Scientist: An aspartate on a target loop is met by both antibody chains at once. What surrounds it? The target is a bacterial HicB-like antitoxin domain-containing protein, and the binder is an antibody Fv.

Target: MQRFAYPVTFAADEVDGGFVVTCRDLPEAITQGDTLEDALEAAEGALEAAIEMRIEDGLEIPLPSKARKGEHLASLPVGSAMKAAVYLAMKEQGLSKSDLARRMDLDEKEARRILDPKHSTKVPTLERALHVLGKRVEVLVV

Starting binder: VH: QVQLQESGPGLVKPSQTLSLTCSFSGFSLSNSKYAVGWIRQPSGKGLEWLAHISYSRGSRYNPSLKSRLTISKDTSKNQVSLKITSVTAADTAVYFCARAQHKNNGFDSWGQGTLVTVSS VL: DIQMTQSTSSLSASVGDRVTITCRASQSIDRLLNWYQQKPGKAVKLLIYWASRLQSGVPSRFSGSGSGTDYTLTISSLQQEDFATYFCQQGIGFRPTFGQGTKLEIK

Predicted complex (target, then binder):
Amino acid sequence: MQRFAYPVTFAADEVDGGFVVTCRDLPEAITQGDTLEDALEAAEGALEAAIEMRIEDGLEIPLPSKARKGEHLASLPVGSAMKAAVYLAMKEQGLSKSDLARRMDLDEKEARRILDPKHSTKVPTLERALHVLGKRVEVLVV
Amino acid sequence: QVQLQESGPGLVKPSQTLSLTCSFSGFSLSNSKYAVGWIRQPSGKGLEWLAHISYSRGSRYNPSLKSRLTISKDTSKNQVSLKITSVTAADTAVYFCARAQHKNNGFDSWGQGTLVTVSS
Amino acid sequence: DIQMTQSTSSLSASVGDRVTITCRASQSIDRLLNWYQQKPGKAVKLLIYWASRLQSGVPSRFSGSGSGTDYTLTISSLQQEDFATYFCQQGIGFRPTFGQGTKLEIK
Repeated sequence: MQRFAYPVTFAADEVDGGFVVTCRDLPEAITQGDTLEDALEAAEGALEAAIEMRIEDGLEIPLPSKARKGEHLASLPVGSAMKAAVYLAMKEQGLSKSDLARRMDLDEKEARRILDPKHSTKVPTLERALHVLGKRVEVLVV
Repeated sequence: QVQLQESGPGLVKPSQTLSLTCSFSGFSLSNSKYAVGWIRQPSGKGLEWLAHISYSRGSRYNPSLKSRLTISKDTSKNQVSLKITSVTAADTAVYFCARAQHKNNGFDSWGQGTLVTVSS
Repeated sequence: DIQMTQSTSSLSASVGDRVTITCRASQSIDRLLNWYQQKPGKAVKLLIYWASRLQSGVPSRFSGSGSGTDYTLTISSLQQEDFATYFCQQGIGFRPTFGQGTKLEIK
């Protein structure tokens, strides 16, 4: 089971055409597209937005449910997935942003930026954050 | 700077077709995160969403008005148009165009609005 | 369609007051709720998105809260420029709908 791939449902929009996308694990991740391909791409963006807002608000990020018949998996973009992984590792260990700052030898403003939805945190920074939280990053291309 | 501006006829007779154009700058509809929509407001009343259009996510219409609405775009001119057929006095309103963001479905930039009066 | 109800159409207050405006959805909207400010002769302005997120350039005296069906906009210390009409709007339906508006007037 991929940690940041969520099952989504496509429903034909009989009124305007195309497809509406919903996610039962993240109900705020709702969107649409003209084709299934467009709708799936839009779903990835909607998942990203939903998860970014939950991180900002200190909320739970649920585990993906098992996909049901007729559902498709939509993946969180890699950069956002790594940011979410940092957030979850901190919550798992009961660590604050100040704790992260100390472990990375950063001031608190720099550490806050790592999870800031408005900041495009670079991959090396996210890797270092995961490392100081005791996590190893491995990349699998499927 | 994001700017949107509505243009329209001002006065339309009942049963005619109302045509509106939104001209915008500071963004492009070729960017998949944006849409342009139309919202109207009759005098002393609330806001009513009419339609919106995006590059890849197509058009969406207010179901109560869909049979009379057509939204279209000209991405190269940064323009979005709305037509409303068979107008009545109930269509008298200020008409706004606004930019919507895909991720929150909120209208983060609005035009100033243009008044359209339907009168014989 | 999801109906948005602002039960108070008009509200009188004085500069410095704390003001709360409410909005109810006909079904859960999962915090996909936006707030707007409208002044006569001015463009409508987005204040709050995602129930509680402050739009860039909006003063910090504005805040939003709520979940499920019940949402509020709060102005912590009312200023002269805050007298306006306020609308909520749901963003979870693929066809947005607005509340009827709440006009905030000088007492």

Colleague: That is target D16, on an acidic surface that includes D13, E28, E56 and D57, with nonpolar footholds such as P27 and M53. Numbering runs sequentially along each chain, without an antibody scheme. Every structure and outcome here comes from comparing computed interfaces, and none is measured.

Scientist: Does the mutant with heavy-chain R57K and S59T bind better or worse than the start?

Colleague: Worse; predicted binding drops. Heavy-chain R57 lies against target Q32, G33 and A42, while S59 grazes target D16. Lysine keeps the charge but lacks arginine's flat tip, which might matter, though the mutant has no reliable pose to examine.

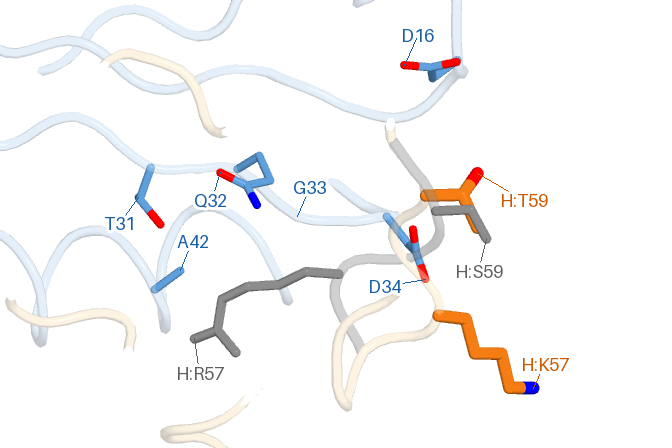
Heavy-chain R57K and S59T on the earlier pose near target D16, Q32 and A42, with old side chains gray, new ones orange and target residues blue. Here and below, any dashes link polar atoms that lie close in one sampled model; only those that persist from model to model count as bonds in the text.

Scientist: Do heavy-chain R57L and light-chain I92M make it a weaker binder?

Colleague: No, predicted binding is about unchanged. Leucine keeps only target Q32, while methionine settles against target P27, which isoleucine merely brushed. A gain may offset a loss.

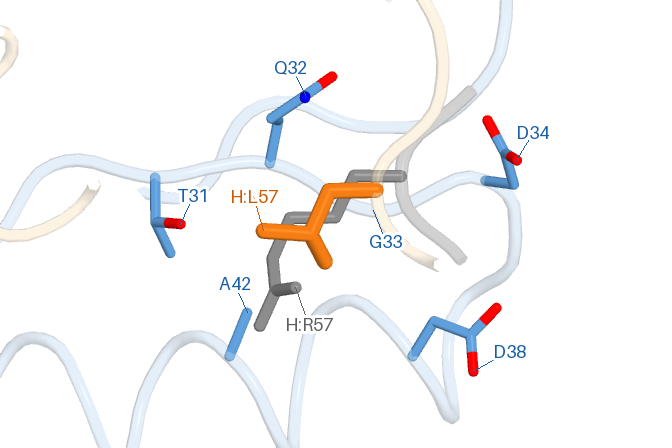
Heavy-chain R57L near target Q32, G33 and A42.

Scientist: Might heavy-chain R57N with light-chain R95L weaken it?

Colleague: Yes, it is modelled as far weaker, with no dependable placement. Light-chain R95 forms salt bridges with target D13 and D16, which leucine cannot do. Shortening heavy-chain R57 may also cost packing.

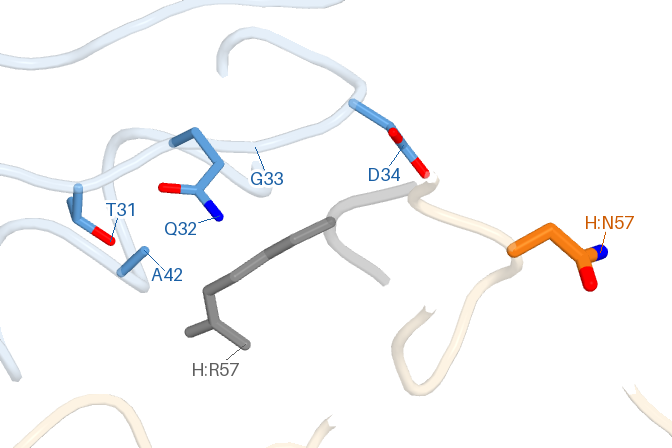
Heavy-chain R57N on the earlier pose near target Q32, G33 and A42.

Scientist: Would heavy-chain K103V with light-chain R95H give me a better binder?

Colleague: No, a worse one is predicted, and its pose is uncertain. Histidine, mostly neutral, probably replaces arginine poorly beside target D13 and D16. Valine also removes a positive charge that skims target A49 and E52.

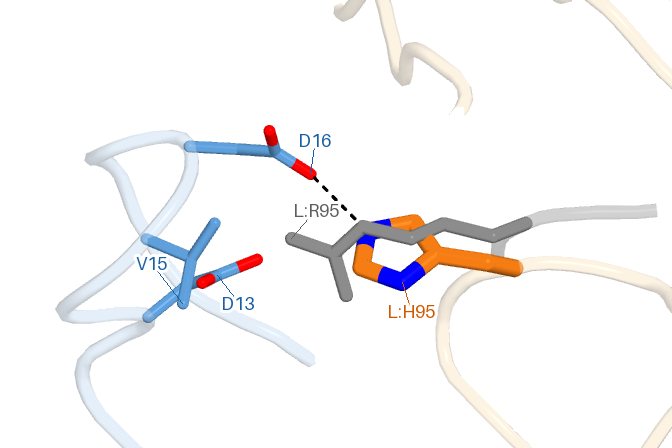
Light-chain R95H near target D13, V15 and D16.

Scientist: Assume heavy-chain H102L and light-chain R31K are introduced. Is binding predicted to drop?

Colleague: Yes, it is. The histidine lightly touches target T31, A42 and A46, and the arginine pairs with target D57. Lysine may reach that partner less well, but the new contacts are unresolved.

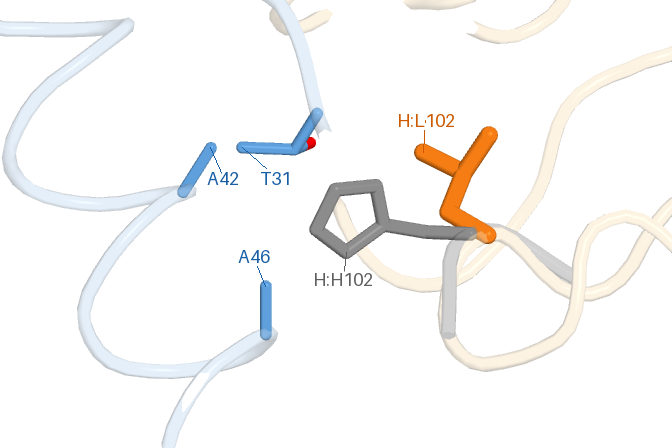
Heavy-chain H102L on the earlier pose near target T31, A42 and A46.

Scientist: Is binding better or worse with heavy-chain G58E and light-chain Y49K?

Colleague: Worse, by prediction, with no settled pose. The glycine's backbone hydrogen-bonds to target D34, so glutamate there might be repelled. The framework tyrosine only grazes target M53, but its replacement could contribute.

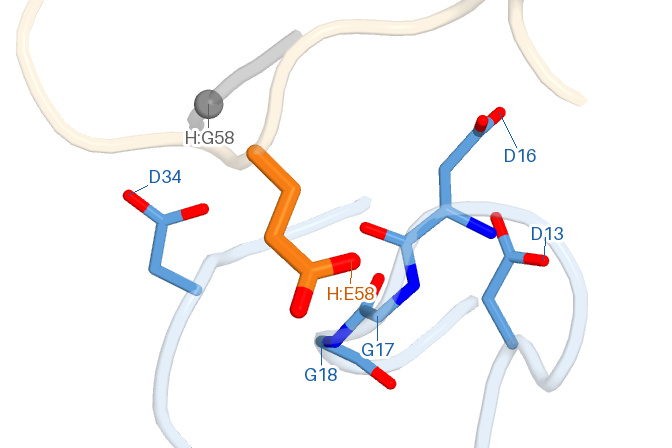
Heavy-chain G58E on the earlier pose near target D16 and D34.

Scientist: Does light-chain I92L alone weaken binding?

Colleague: No, computed binding holds level. Both isomers make only glancing contact from CDR-L3 with target P27 and I30.

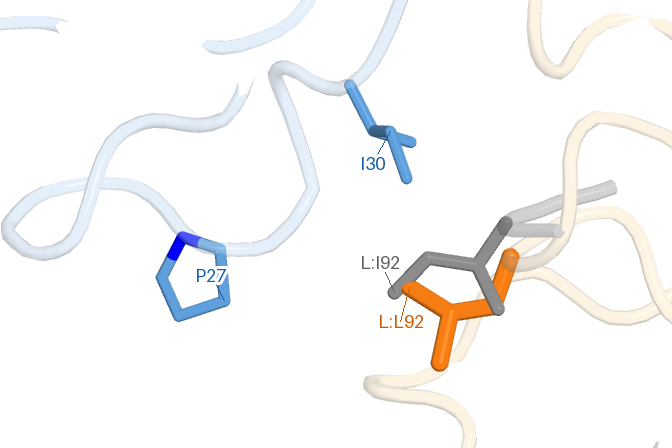
Light-chain I92L near target P27 and I30.

Scientist: I wonder whether heavy-chain S59N with light-chain D30R makes a weaker binder.

Colleague: Yes, it is expected to be weaker. The serine brushes target D16, and the aspartate rests on target P27. Without a trustworthy new pose, the contacts offer no explanation, but adding positive charge evidently isn't enough on this acidic surface.

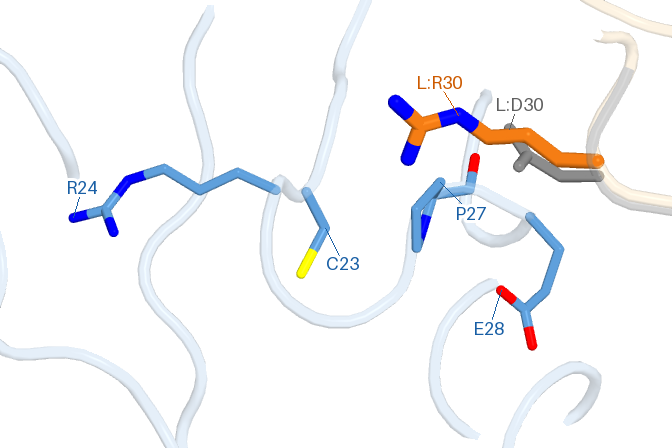
Light-chain D30R on the earlier pose near target R24, P27 and E28.

Scientist: Would ordering light-chain W50M with R95N get me a better binder?

Colleague: No, a far worse one is predicted, with no clear placement. The tryptophan's broad ring covers target E28, A50 and M53, and the arginine pairs with target D13 and D16. Losing the ring, the charge or both could be responsible.

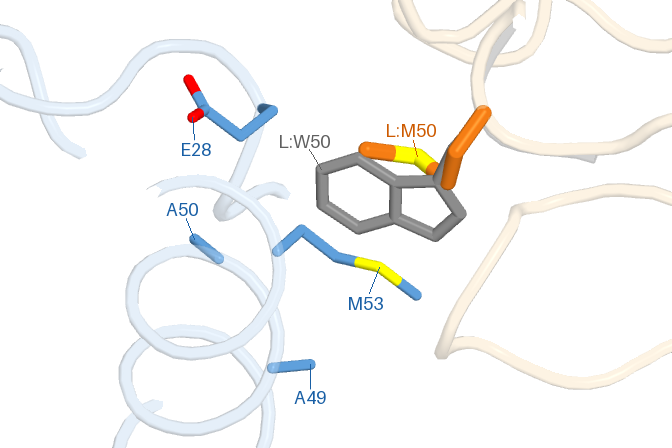
Light-chain W50M near target E28, A50 and M53.

Scientist: Suppose light-chain R31F and Y49F go in. Does predicted binding fall?

Colleague: No, it stays about level, so the start remains the best design so far. Light-chain F31 trades the salt bridge to target D57 for packing against E28, and light-chain F49 sits more firmly on target M53. The packing may compensate for the lost charge pair.

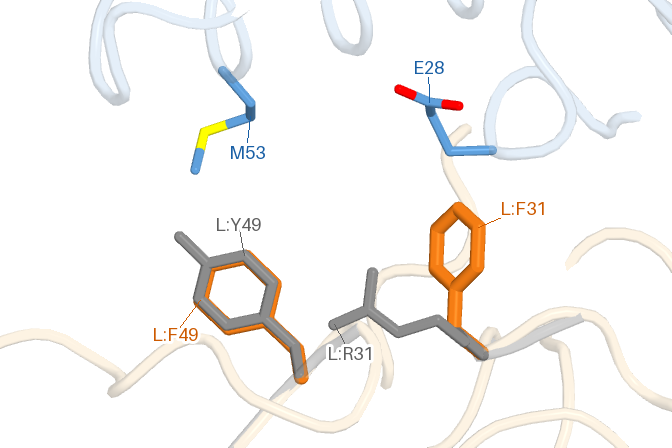
Light-chain R31F and Y49F near target E28 and M53, with the old binder laid onto the new pose.

Scientist: Does the light-chain D30Y mutant bind better or worse?

Colleague: Far better in the prediction, and it becomes the best design so far. Aspartate in CDR-L1 rests on target P27, whereas tyrosine spans P27 and E28. The ring plausibly adds packing while removing a negative charge near that glutamate. Elsewhere, heavy-chain R57 gains a hydrogen bond to target T31, and heavy-chain K66 loses its bond to the target V15 backbone.

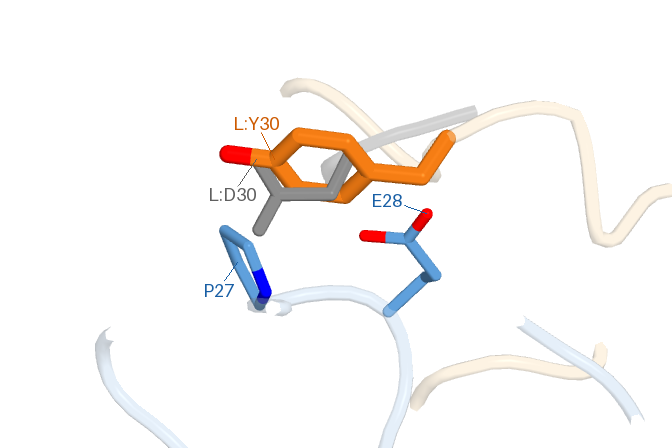
Light-chain D30Y near target P27 and E28.

Scientist: With that tyrosine carried forward, does light-chain I92N weaken binding?

Colleague: No, predicted binding is much the same. Isoleucine now nestles against target E28 and I30, while asparagine only skims P27 and I30, so that packing seems dispensable. Isoleucine stays.

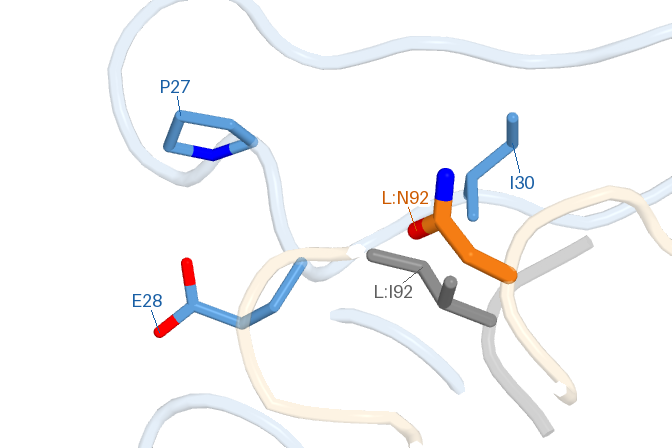
Light-chain I92N near target P27, E28 and I30.

Scientist: Can you tell me if heavy-chain R60Y makes it weaker?

Colleague: Yes, far weaker as modelled, without a reliable pose. This CDR-H2 arginine forms a salt bridge with target D13 and leans on D16 and Q32. Tyrosine offers bulk but no positive charge, the likely shortcoming here.

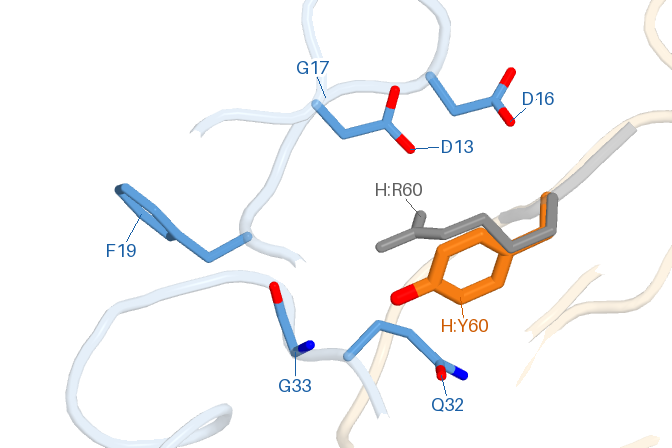
Heavy-chain R60Y on the earlier pose near target D13, D16 and Q32.

Scientist: Would heavy-chain N31S with light-chain I92L give me a better binder than I have now?

Colleague: Yes, a better one is predicted, and both mutations join the best design so far. Heavy-chain position 31 has no steady target contact before or after, and leucine meets target E28 and I30 just as isoleucine does. The contacts don't explain the gain. Leucine alone is neutral in the starting design, but neither mutation is isolated in this background.

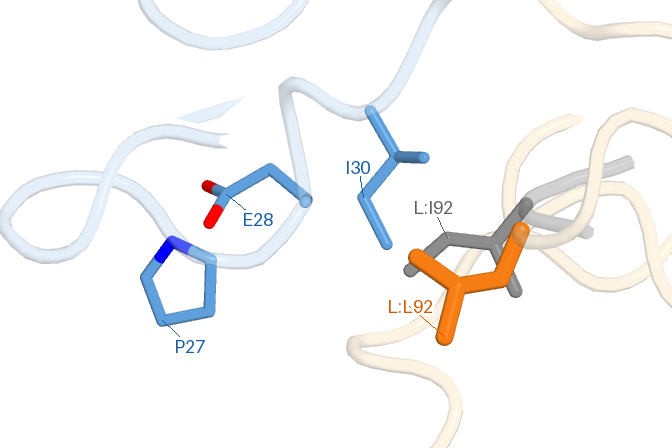
Light-chain I92L near target P27, E28 and I30.

Scientist: Assume heavy-chain G58H and S59Y are added. Is binding predicted to drop?

Colleague: Yes, sharply. Histidine keeps the backbone bond to target D34 and also presses against it, while tyrosine grazes target D16 and D34. Heavy-chain S56, R60 and K66 gain polar contacts, but heavy-chain R57 loses its hold on target T31, Q32 and A42. The bulkier neighbours may displace it.

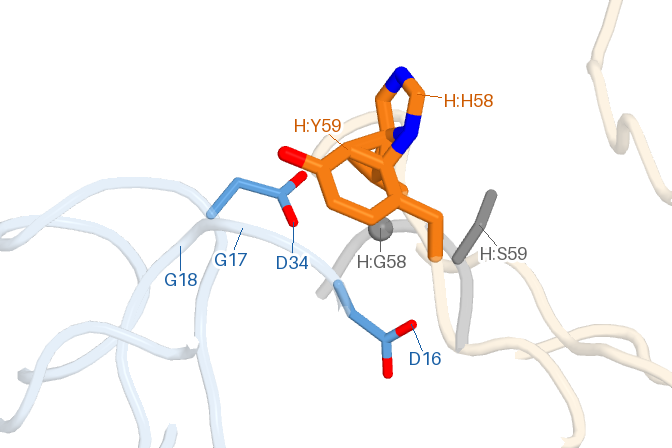
Heavy-chain G58H and S59Y near target D16 and D34.

Scientist: Is light-chain Y30N with L92I better or worse than the best design so far?

Colleague: Far worse; predicted binding falls. Asparagine still meets target P27 and E28, though it offers less surface than tyrosine, and isoleucine keeps target I30 but not E28. Light-chain W50 gains packing on target A50, while heavy-chain Y61 loses its backbone bond to target D16. The missing ring is a plausible cause, but the mutations can't be separated.

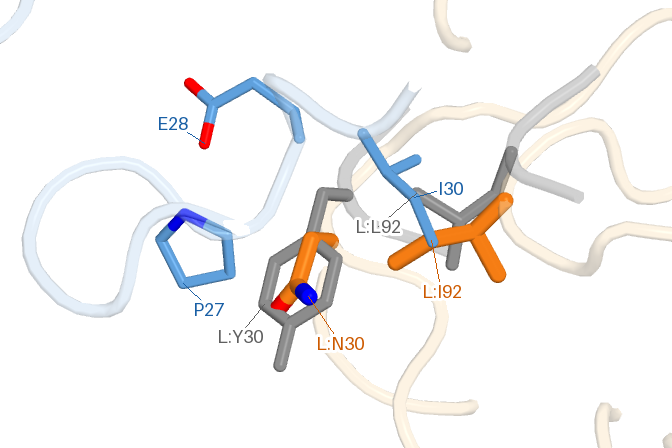
Light-chain Y30N and L92I near target P27, E28 and I30.

Scientist: Which design is best overall?

Colleague: The one with heavy-chain N31S and light-chain D30Y and I92L. It has a confidently modelled interface and is predicted to bind far better than the start.

Its sequence: VH: QVQLQESGPGLVKPSQTLSLTCSFSGFSLSSSKYAVGWIRQPSGKGLEWLAHISYSRGSRYNPSLKSRLTISKDTSKNQVSLKITSVTAADTAVYFCARAQHKNNGFDSWGQGTLVTVSS VL: DIQMTQSTSSLSASVGDRVTITCRASQSIYRLLNWYQQKPGKAVKLLIYWASRLQSGVPSRFSGSGSGTDYTLTISSLQQEDFATYFCQQGLGFRPTFGQGTKLEIK

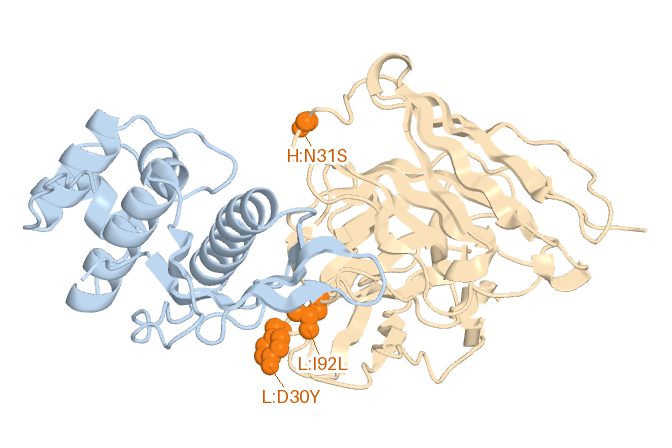
The whole final complex, with the target pale blue, the binder pale orange and the side chains that differ from the start as orange spheres.

Scientist: So what does this target want from a binder?

Colleague: The predictions favor positive charge placed against particular acids. Heavy-chain R60, facing target D13, has the clearest support. Light-chain R95 pairs with target D13 and D16, and every mutant replacing it fares worse, though always alongside another mutation. Further salt bridges come from heavy-chain K66 and K103 and light-chain R31 and R53.

They also favor tyrosine at light-chain 30 over target P27 and E28 and, less certainly, tryptophan at light-chain 50 against target M53. Light-chain 92 is tolerant, with leucine in the best design. On the heavy chain, they favor keeping R57 beside small residues at 58 and 59. They argue against crowding that loop, removing the arginines that face target D13 and D16, or assuming that extra charge or extra contacts must help.